Side-chain changes in a minibinder against 3-isopropylmalate dehydratase

The target is the small subunit of a bacterial 3-isopropylmalate dehydratase.

Target sequence: MDKIFRGRIWKMPDDVDTDTIIPGRRGTIPTLEEMGKYAFELLRPEFAAESKPGDIIVGGKNFGCGSSREQAPAVIGVNGVKIVIAKSFARIFFRNGFNKGLLLIECDGIQEACEDGDIIEVEVNKCVRVNGKEFPINQIPENLFKIVEDGGLAESTKKRNALLKQQGVK

Starting binder sequence: GIELPDYLDPRIKPSVLREGLSLLERFLKKYQGDLRVAMIELDNDDPNVVWFDLKDDKGNIIWVNSNYAREII

Predicted starting complex, target first:
């Protein structure tokens, strides 16, 4: 599993909660594509308009704290950001993030090592590199990475079940 | 039946647990894998939603909540 990703970062502070990611009032918007236009509107109003596919978020402690709303990781993903690196994640956000197809990476020291707009390189299961510095990261269970590659748990389950049917497994 | 794990969040109402286990059983049949329930935990916002940590002997892990299990079924 030797995957390397590279992207421009969006640096975020500690304690980015789900209301910061997507304000609660935006939860009534009927489509994810339209809701995504309001991602980070209170903290980084330029995020939705200026983010590009492959950009990476770097956060601090407790990224995704607060509500268990799955819309929070979903609006990050619809804006083209598939990787979030943070010192730590709220437990349920971490689960929702993988299930919505985000790669969530715990990395101590990364927030202080970079600035907004820097280019960061992620070598999955090995390290993160930025500004000539390298930070070790934990291995990710292979099935979880597969779920992320498939676009989330729902898509991954559909693909797995279709494959099993094709092989005669019920 | 699903064998209950050592950790079962005591805040979960019996009716919610019963529904969640029923949904999980249907999900596991559709998923067609040898997964065991390692933990059952209440959602931090919705008292009617439970989370299941599912693991096998090979180190695979899946996190499923009862809303998601309902959607997949």
């Amino acid at each position: 599993m030797d995957k390397i990703f590279r992207g421009r970062i969006w640096k975020m502070p500690d304690d980015v909660d789900t209301d910061t990611i997507i304000p609660g009032r935006r939860g009534t918007i009927p489509t994810l594509e339209e809701m995504g236009k309001y991602a980070f509107e209170l903290l980084r109003p330029e995020f939705a308009a200026e983010s590009k596919p492959g950009d990476i978020i770097v956060g601090g402690k407790n990224f995704g704290c607060g509500s268990s709303r799955e819309q929070a990781p979903a609006v990050i993903g619809v804006n083209g950001v598939k990787i979030v690196i943070a010192k730590s994640f709220a437990r349920i956000f971490f689960r929702n993030g993988f299930n919505k197809g985000l790669l969530l990476i715990e990395c101590d020291g990364i927030q202080e090592a970079c600035e907004d707009g820097d280019i960061i390189e992620v070598e999955v299961n090995k390290c993160v590199r930025v500004n000539g510095k390298e930070f070790p990261i934990n291995q990710i269970p292979e099935n979880l990475f597969k779920i992320v590659e498939d676009g989330g748990l729902a898509e991954s389950t559909k693909k797995r079940n279709a494959l099993l049917k094709q092989q005669g497994v019920k | 039946g699903i064998e209950l794990p050592d950790y079962l969040d005591p805040r979960i109402k019996p009716s919610v647990l019963r529904e969640g286990l029923s949904l999980l059983e249907r999900f596991l049949k559709k998923y067609q894998g040898d997964l065991r329930v390692a933990m059952i935990e209440l959602d931090n916002d919705d008292p009617n939603v439970v989370w299941f940590d599912l693991k096998d002997d090979k180190g695979n892990i899946i996190w499923v909540n009862s809303n998601y299990a309902r959607e997949i079924i």

However plausible they seem, all the structures and binding effects here are computed predictions, not measurements.

Q: Binder residue I62, in the third strand, rests against the target's L153. How does I62P rate as a change to binding?

A: Very harmful, by prediction, so the starting design remains the current lead. The mutant cannot be placed on the target with confidence. Proline lacks an amide hydrogen and fits strands poorly, so it probably distorts the stretch where binder residues I61 and W63 make backbone hydrogen bonds to the target.

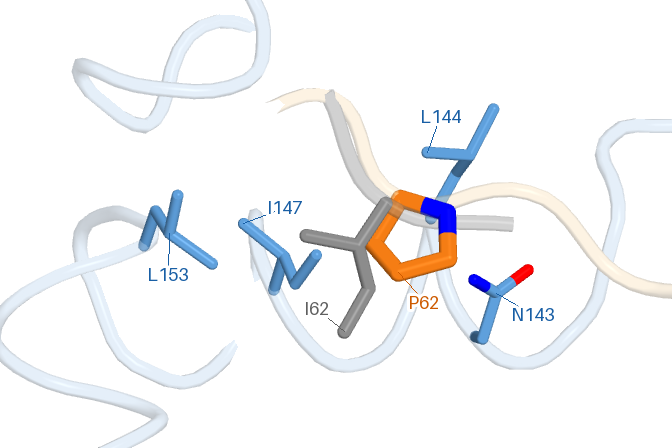
I62P beside target N143, L144, I147 and L153, with the old side chain in gray, the new in orange and target residues in blue. Only one of the repeated predictions is pictured each time, with dashes for its possible hydrogen bonds; the text counts only contacts that most of the models share.

Q: Next door, the binder's W63 nestles among target F94, R95, F98 and L144, its backbone hydrogen-bonded to N99. Does the W63F mutant bind more tightly than the current lead?

A: Yes, it is predicted to bind far more tightly, and it becomes the current lead. Phenylalanine keeps the same partners, while the binder's Y68 loses some contact with target L153 and A154. The contacts do not explain the gain, though the smaller ring may fit this largely hydrophobic pocket more comfortably.

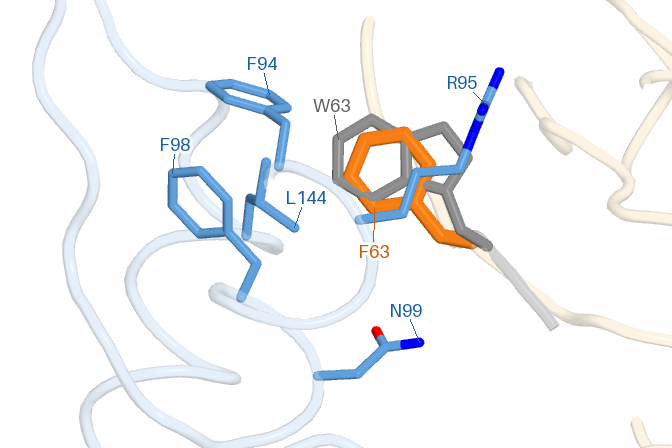
W63F among target F94, R95, F98, N99 and L144.

Q: Y68, in the binder's second helix, lies against target L153 and hydrogen-bonds to T157. What is the binding consequence of Y68E?

A: Predicted binding is essentially unaltered, and the current lead stays. Glutamate hydrogen-bonds to target N99, while the binder's V64 and I72 take over the packing against L153. Some packing on target F98 and L144 is lost, so gains and losses may cancel.

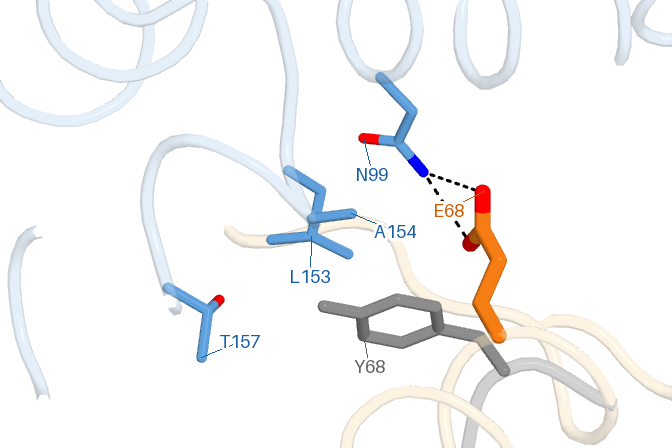
Y68E with target N99, L153, A154 and T157.

Q: The binder's loop residue N44 hydrogen-bonds to the backbone of target G66 and touches S68 and I92. How should we rate N44D?

A: Harmful, the prediction says, and it is dropped. Aspartate keeps the packing but loses the bond to G66. A likely reason is that the asparagine amide can donate a hydrogen bond to a backbone carbonyl, which a carboxylate cannot.

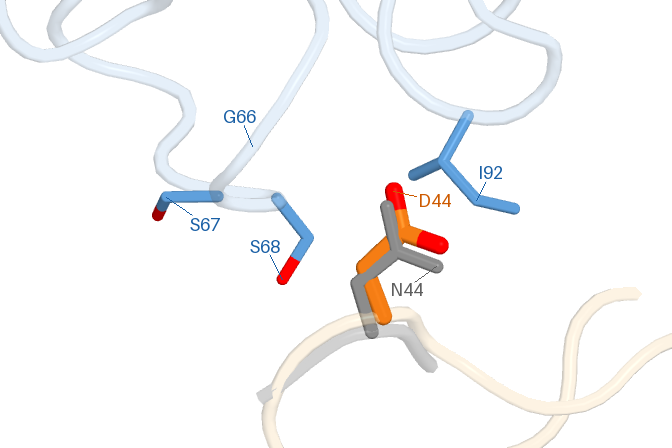
N44D with target G66, S67, S68 and I92.

Q: The binder's Y68 contacts target L153 and T157, while I72, a helical turn along, only grazes T157. Does combining Y68E with I72L give tighter binding than the current lead?

A: Yes, modelled binding is tighter, and both changes carry forward. L72 settles against target L153, A154 and T157. E68 touches target L153 and bonds to N99, though it sits near the like-charged E70. Since Y68E alone makes little difference, leucine probably supplies the gain, at least alongside E68, its shape reaching this target helix better than isoleucine's.

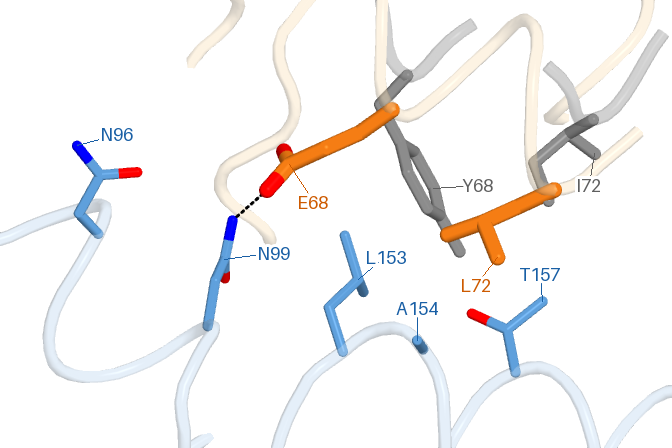
Y68E and I72L with target N96, N99, L153, A154 and T157.

Q: The binder's N44 bonds to the backbone of target G66, and G59, in the third strand, just brushes target P141 and N143. What do N44T and G59I together do to binding?

A: Predicted binding is greatly reduced, with no reliable bound arrangement, and neither change is kept. Threonine may be too short to reach G66, or isoleucine may strain a backbone suited to glycine. The pair does not let us assign blame.

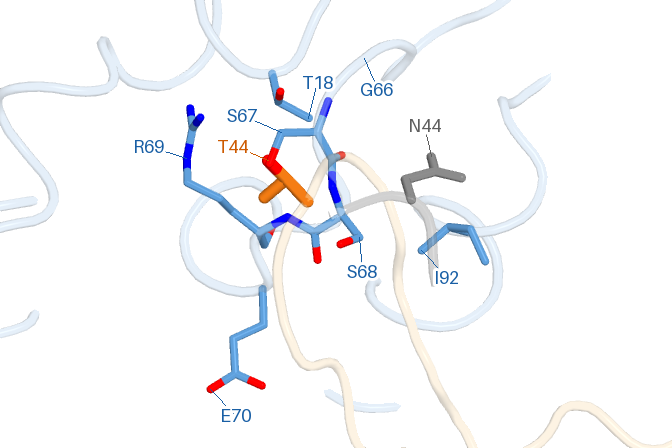
N44T, with the mutant laid onto the earlier design's pose, near target T18, G66, S67, S68, R69, E70 and I92.

Q: The binder's W51, in the second strand, lies across target I92, R95 and N96, sharing I92 with binder residue N44. How does N44Y with W51K rate?

A: Severely harmful in the prediction, so the current lead stands. No trustworthy complex emerges. Tyrosine could crowd the target loop around G66, and lysine replaces a broad aromatic face with a positive charge near target R95. Either might be enough.

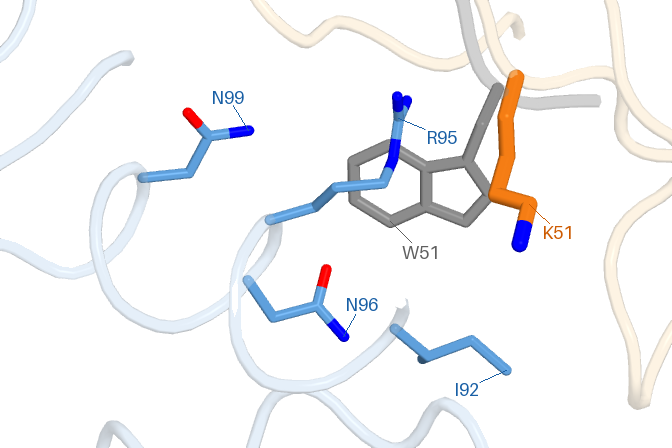
W51K with target I92, R95, N96 and N99.

Q: The binder's loop residue D45 hydrogen-bonds to target S67 and S68, including the S68 backbone, while F27, in the first helix, skims target T157. Does a mutant carrying F27Q and D45Q bind more tightly?

A: No, it is expected to bind far less tightly and is set aside. Q45 still touches S67 but loses the hydrogen bonds, and Q27 has no lasting target contact. The short carboxylate probably suits the serine loop, although removing F27 could also unsettle the binder's own fold.

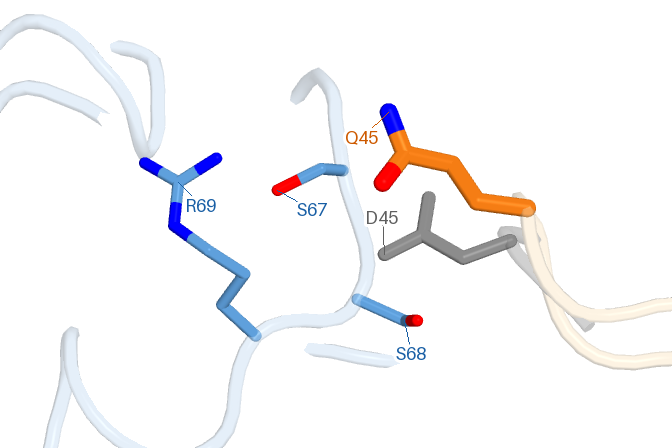
D45Q with target S67, S68 and R69.

Q: G33, in the loop after the binder's first helix, makes no consistent contact with the target. What follows for binding from G33F?

A: Enhanced binding is predicted, and this mutant becomes the current lead. The new ring lies against target R160. The binder's F27 and Y31 now pack against target T157, and Y31 takes over a backbone bond to R160 from binder K30, though some other packing is lost. Covering the long arginine side chain with a ring plausibly accounts for the gain.

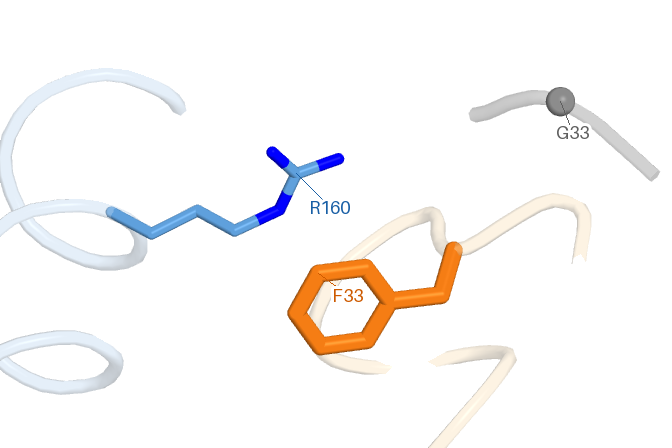
G33F beside target R160, with the old binder laid onto the new pose.

Q: K30, in the binder's first helix, now makes only glancing contact with target N161 and L164. How would you rate K30Q?

A: Neutral, as computed, and it is not adopted. Q30 makes a backbone hydrogen bond to target K170, the last residue of the chain, which may be too mobile to offer much.

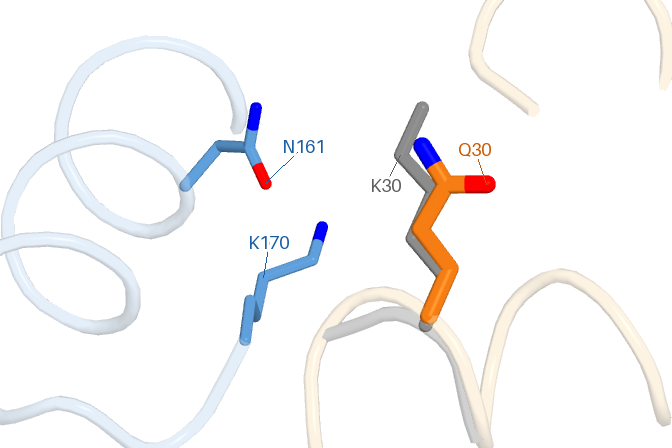
K30Q with target N161 and K170.

Q: The binder's F63 occupies the pocket formed by target F94, R95, F98 and L144. Does F63D bind more tightly than the current lead?

A: No, predicted binding is far weaker, and phenylalanine stays. Aspartate retains contact with R95 and the backbone bond to target N99, but loses F94, F98 and L144. A small, charged side chain probably leaves the pocket unfilled and is costly to bury, even beside an arginine.

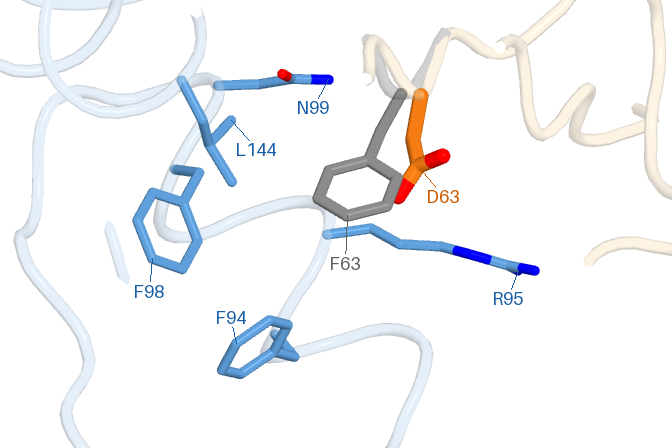
F63D among target F94, R95, F98, N99 and L144.

Q: The binder's L42, in the first strand, hardly reaches target I92, while its E68 bonds to target N99 near the negative E70. What is the consequence of L42V with E68K?

A: Modelled binding is about the same, and neither change is kept. V42 remains marginal. K68 forms a salt bridge with E70 but gives up the N99 bond and approaches the target's positive K100, apparently trading one repulsion for another.

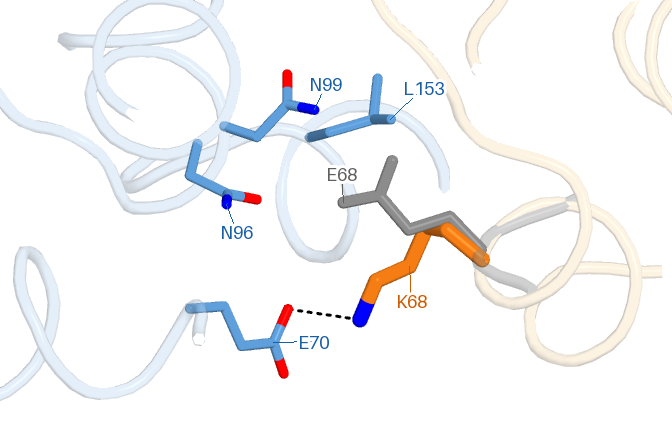
E68K with target E70, N96, N99 and L153.

Q: In the current lead, the binder's I62 only lightly touches target N143, I147 and L153. How does I62Y rate?

A: Neutral by prediction, so isoleucine remains. Tyrosine packs against N143 and I147, but the binder's V64 loses its contact with L153, perhaps offsetting the gain. Set beside I62P, this suggests that the position needs a sound strand more than a particular side chain.

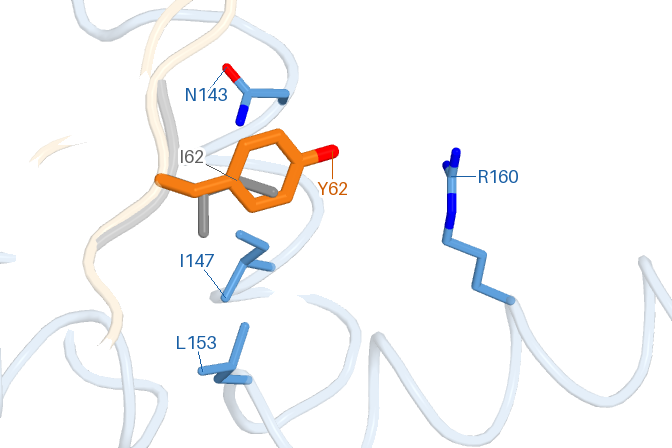
I62Y with target N143, I147, L153 and R160.

Q: The binder's loop residue Q32 bonds through its backbone to target R160 and leans on L164 and V169. Its K55, in the second strand, has no regular target partner. Do Q32L and K55Q tighten binding?

A: No, computed binding is about as tight as before, and the current lead holds. L32 repeats glutamine's contacts, and Q55 still finds no partner. A backbone bond needs no particular side chain, which may explain the tolerance.

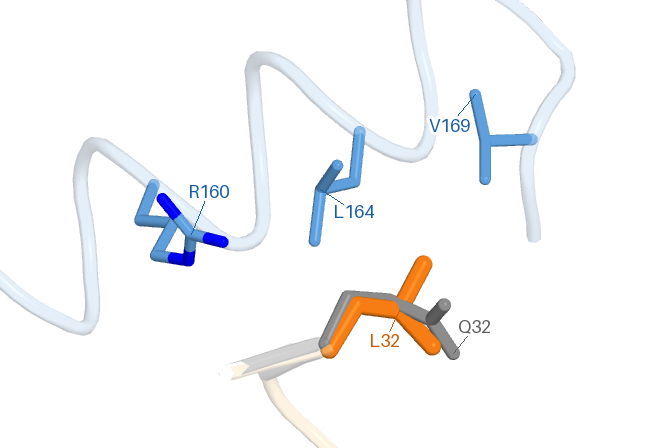
Q32L with target R160, L164 and V169.

Q: The binder's F33 rests on target R160. How would you sum up the effect of F33Y?

A: Binding is predicted to be practically unaltered, and F33 is retained. Tyrosine covers R160 too, with some reshuffling of contacts elsewhere. The ring seems to be what counts, with the hydroxyl adding little.

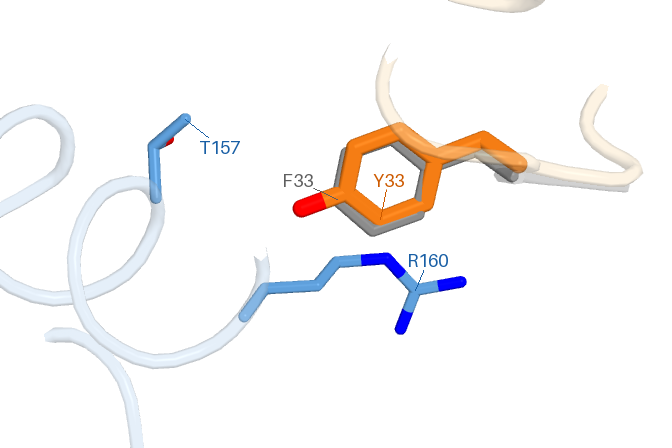
F33Y with target T157 and R160.

Q: N60, in the binder's third strand, sits against target N143. What rating does N60H earn?

A: Its expected effect is neutral, and it is not carried forward. Histidine keeps that contact and adds a hydrogen bond to target E142. Such a bond may do little more than replace one with water.

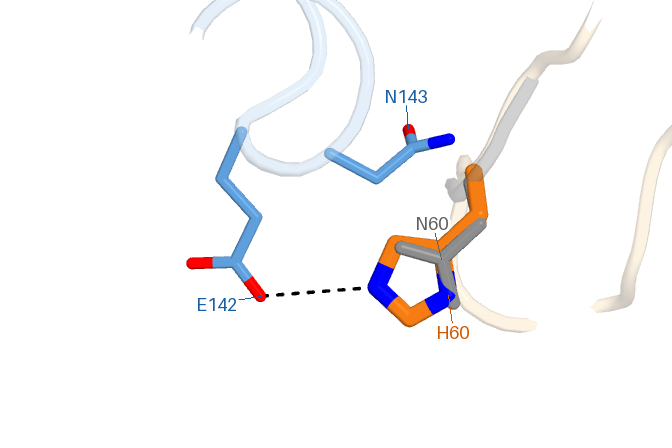
N60H with target E142 and N143.

Q: Consider again the binder's Q32, with its backbone bond to target R160 and its packing against L164 and V169. Does Q32R bind more tightly than the current lead?

A: No, predicted binding is much the same, so glutamine stays. Arginine preserves those contacts and adds a hydrogen bond to the backbone of target K170. As with K30Q, reaching the end of the target chain appears to bring little.

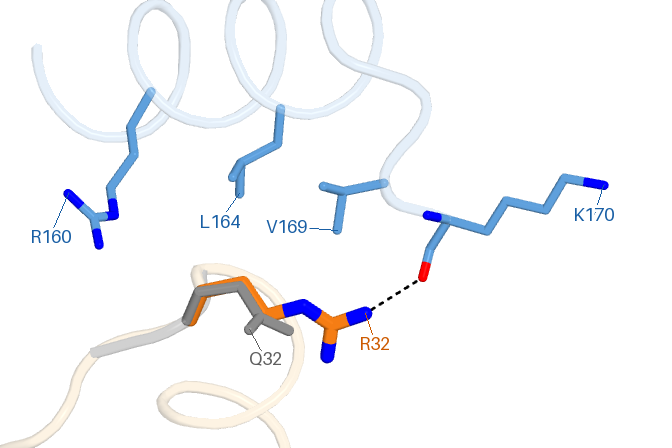
Q32R with target R160, L164, V169 and K170.

The best design overall is the mutant that adds G33F to W63F, Y68E and I72L. It is predicted to bind far better than the starting design, and its interface is modelled with confidence.

Final binder sequence: GIELPDYLDPRIKPSVLREGLSLLERFLKKYQFDLRVAMIELDNDDPNVVWFDLKDDKGNIIFVNSNEARELI

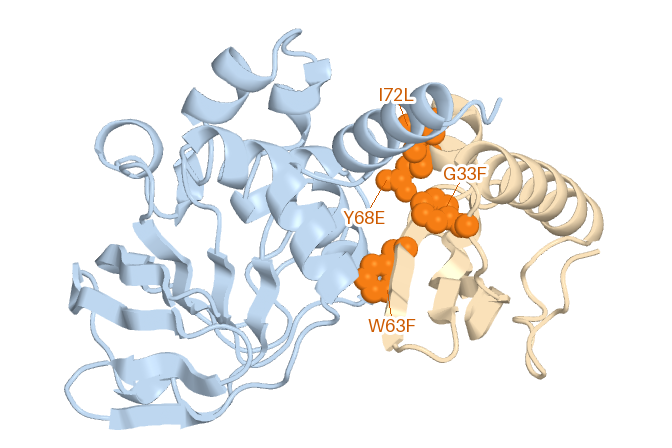
The whole final complex, with the target in pale blue, the binder in pale orange and the side chains that differ from the start as orange spheres.

What, then, does this target want from a binder? The predictions favor an aromatic ring at binder position 63 for the pocket of target F94, R95, F98 and L144, with phenylalanine well ahead of tryptophan. They also favor phenylalanine or tyrosine at 33 against target R160, and leucine at 72, tested only alongside E68, against target L153 and A154.

For the target loop from G66 to S68, they favor short polar side chains: a hydrogen-bond donor, asparagine, at binder position 44 and probably an acceptor, aspartate, at 45. The best design also retains W51 across target I92, R95 and N96, and salt bridges from E41 to target R91 and R95 and from D53 to R95, though no mutant isolates their worth.

Binder positions 30, 32, 60 and 68 tolerate the alternatives tried, and new polar contacts there do not by themselves improve predicted binding. The things to avoid, by these predictions, are proline at 62 in the binder's third strand, a carboxylate in the hydrophobic pocket at 63, and changes that give up hydrogen bonds to the target's glycine and serine loop.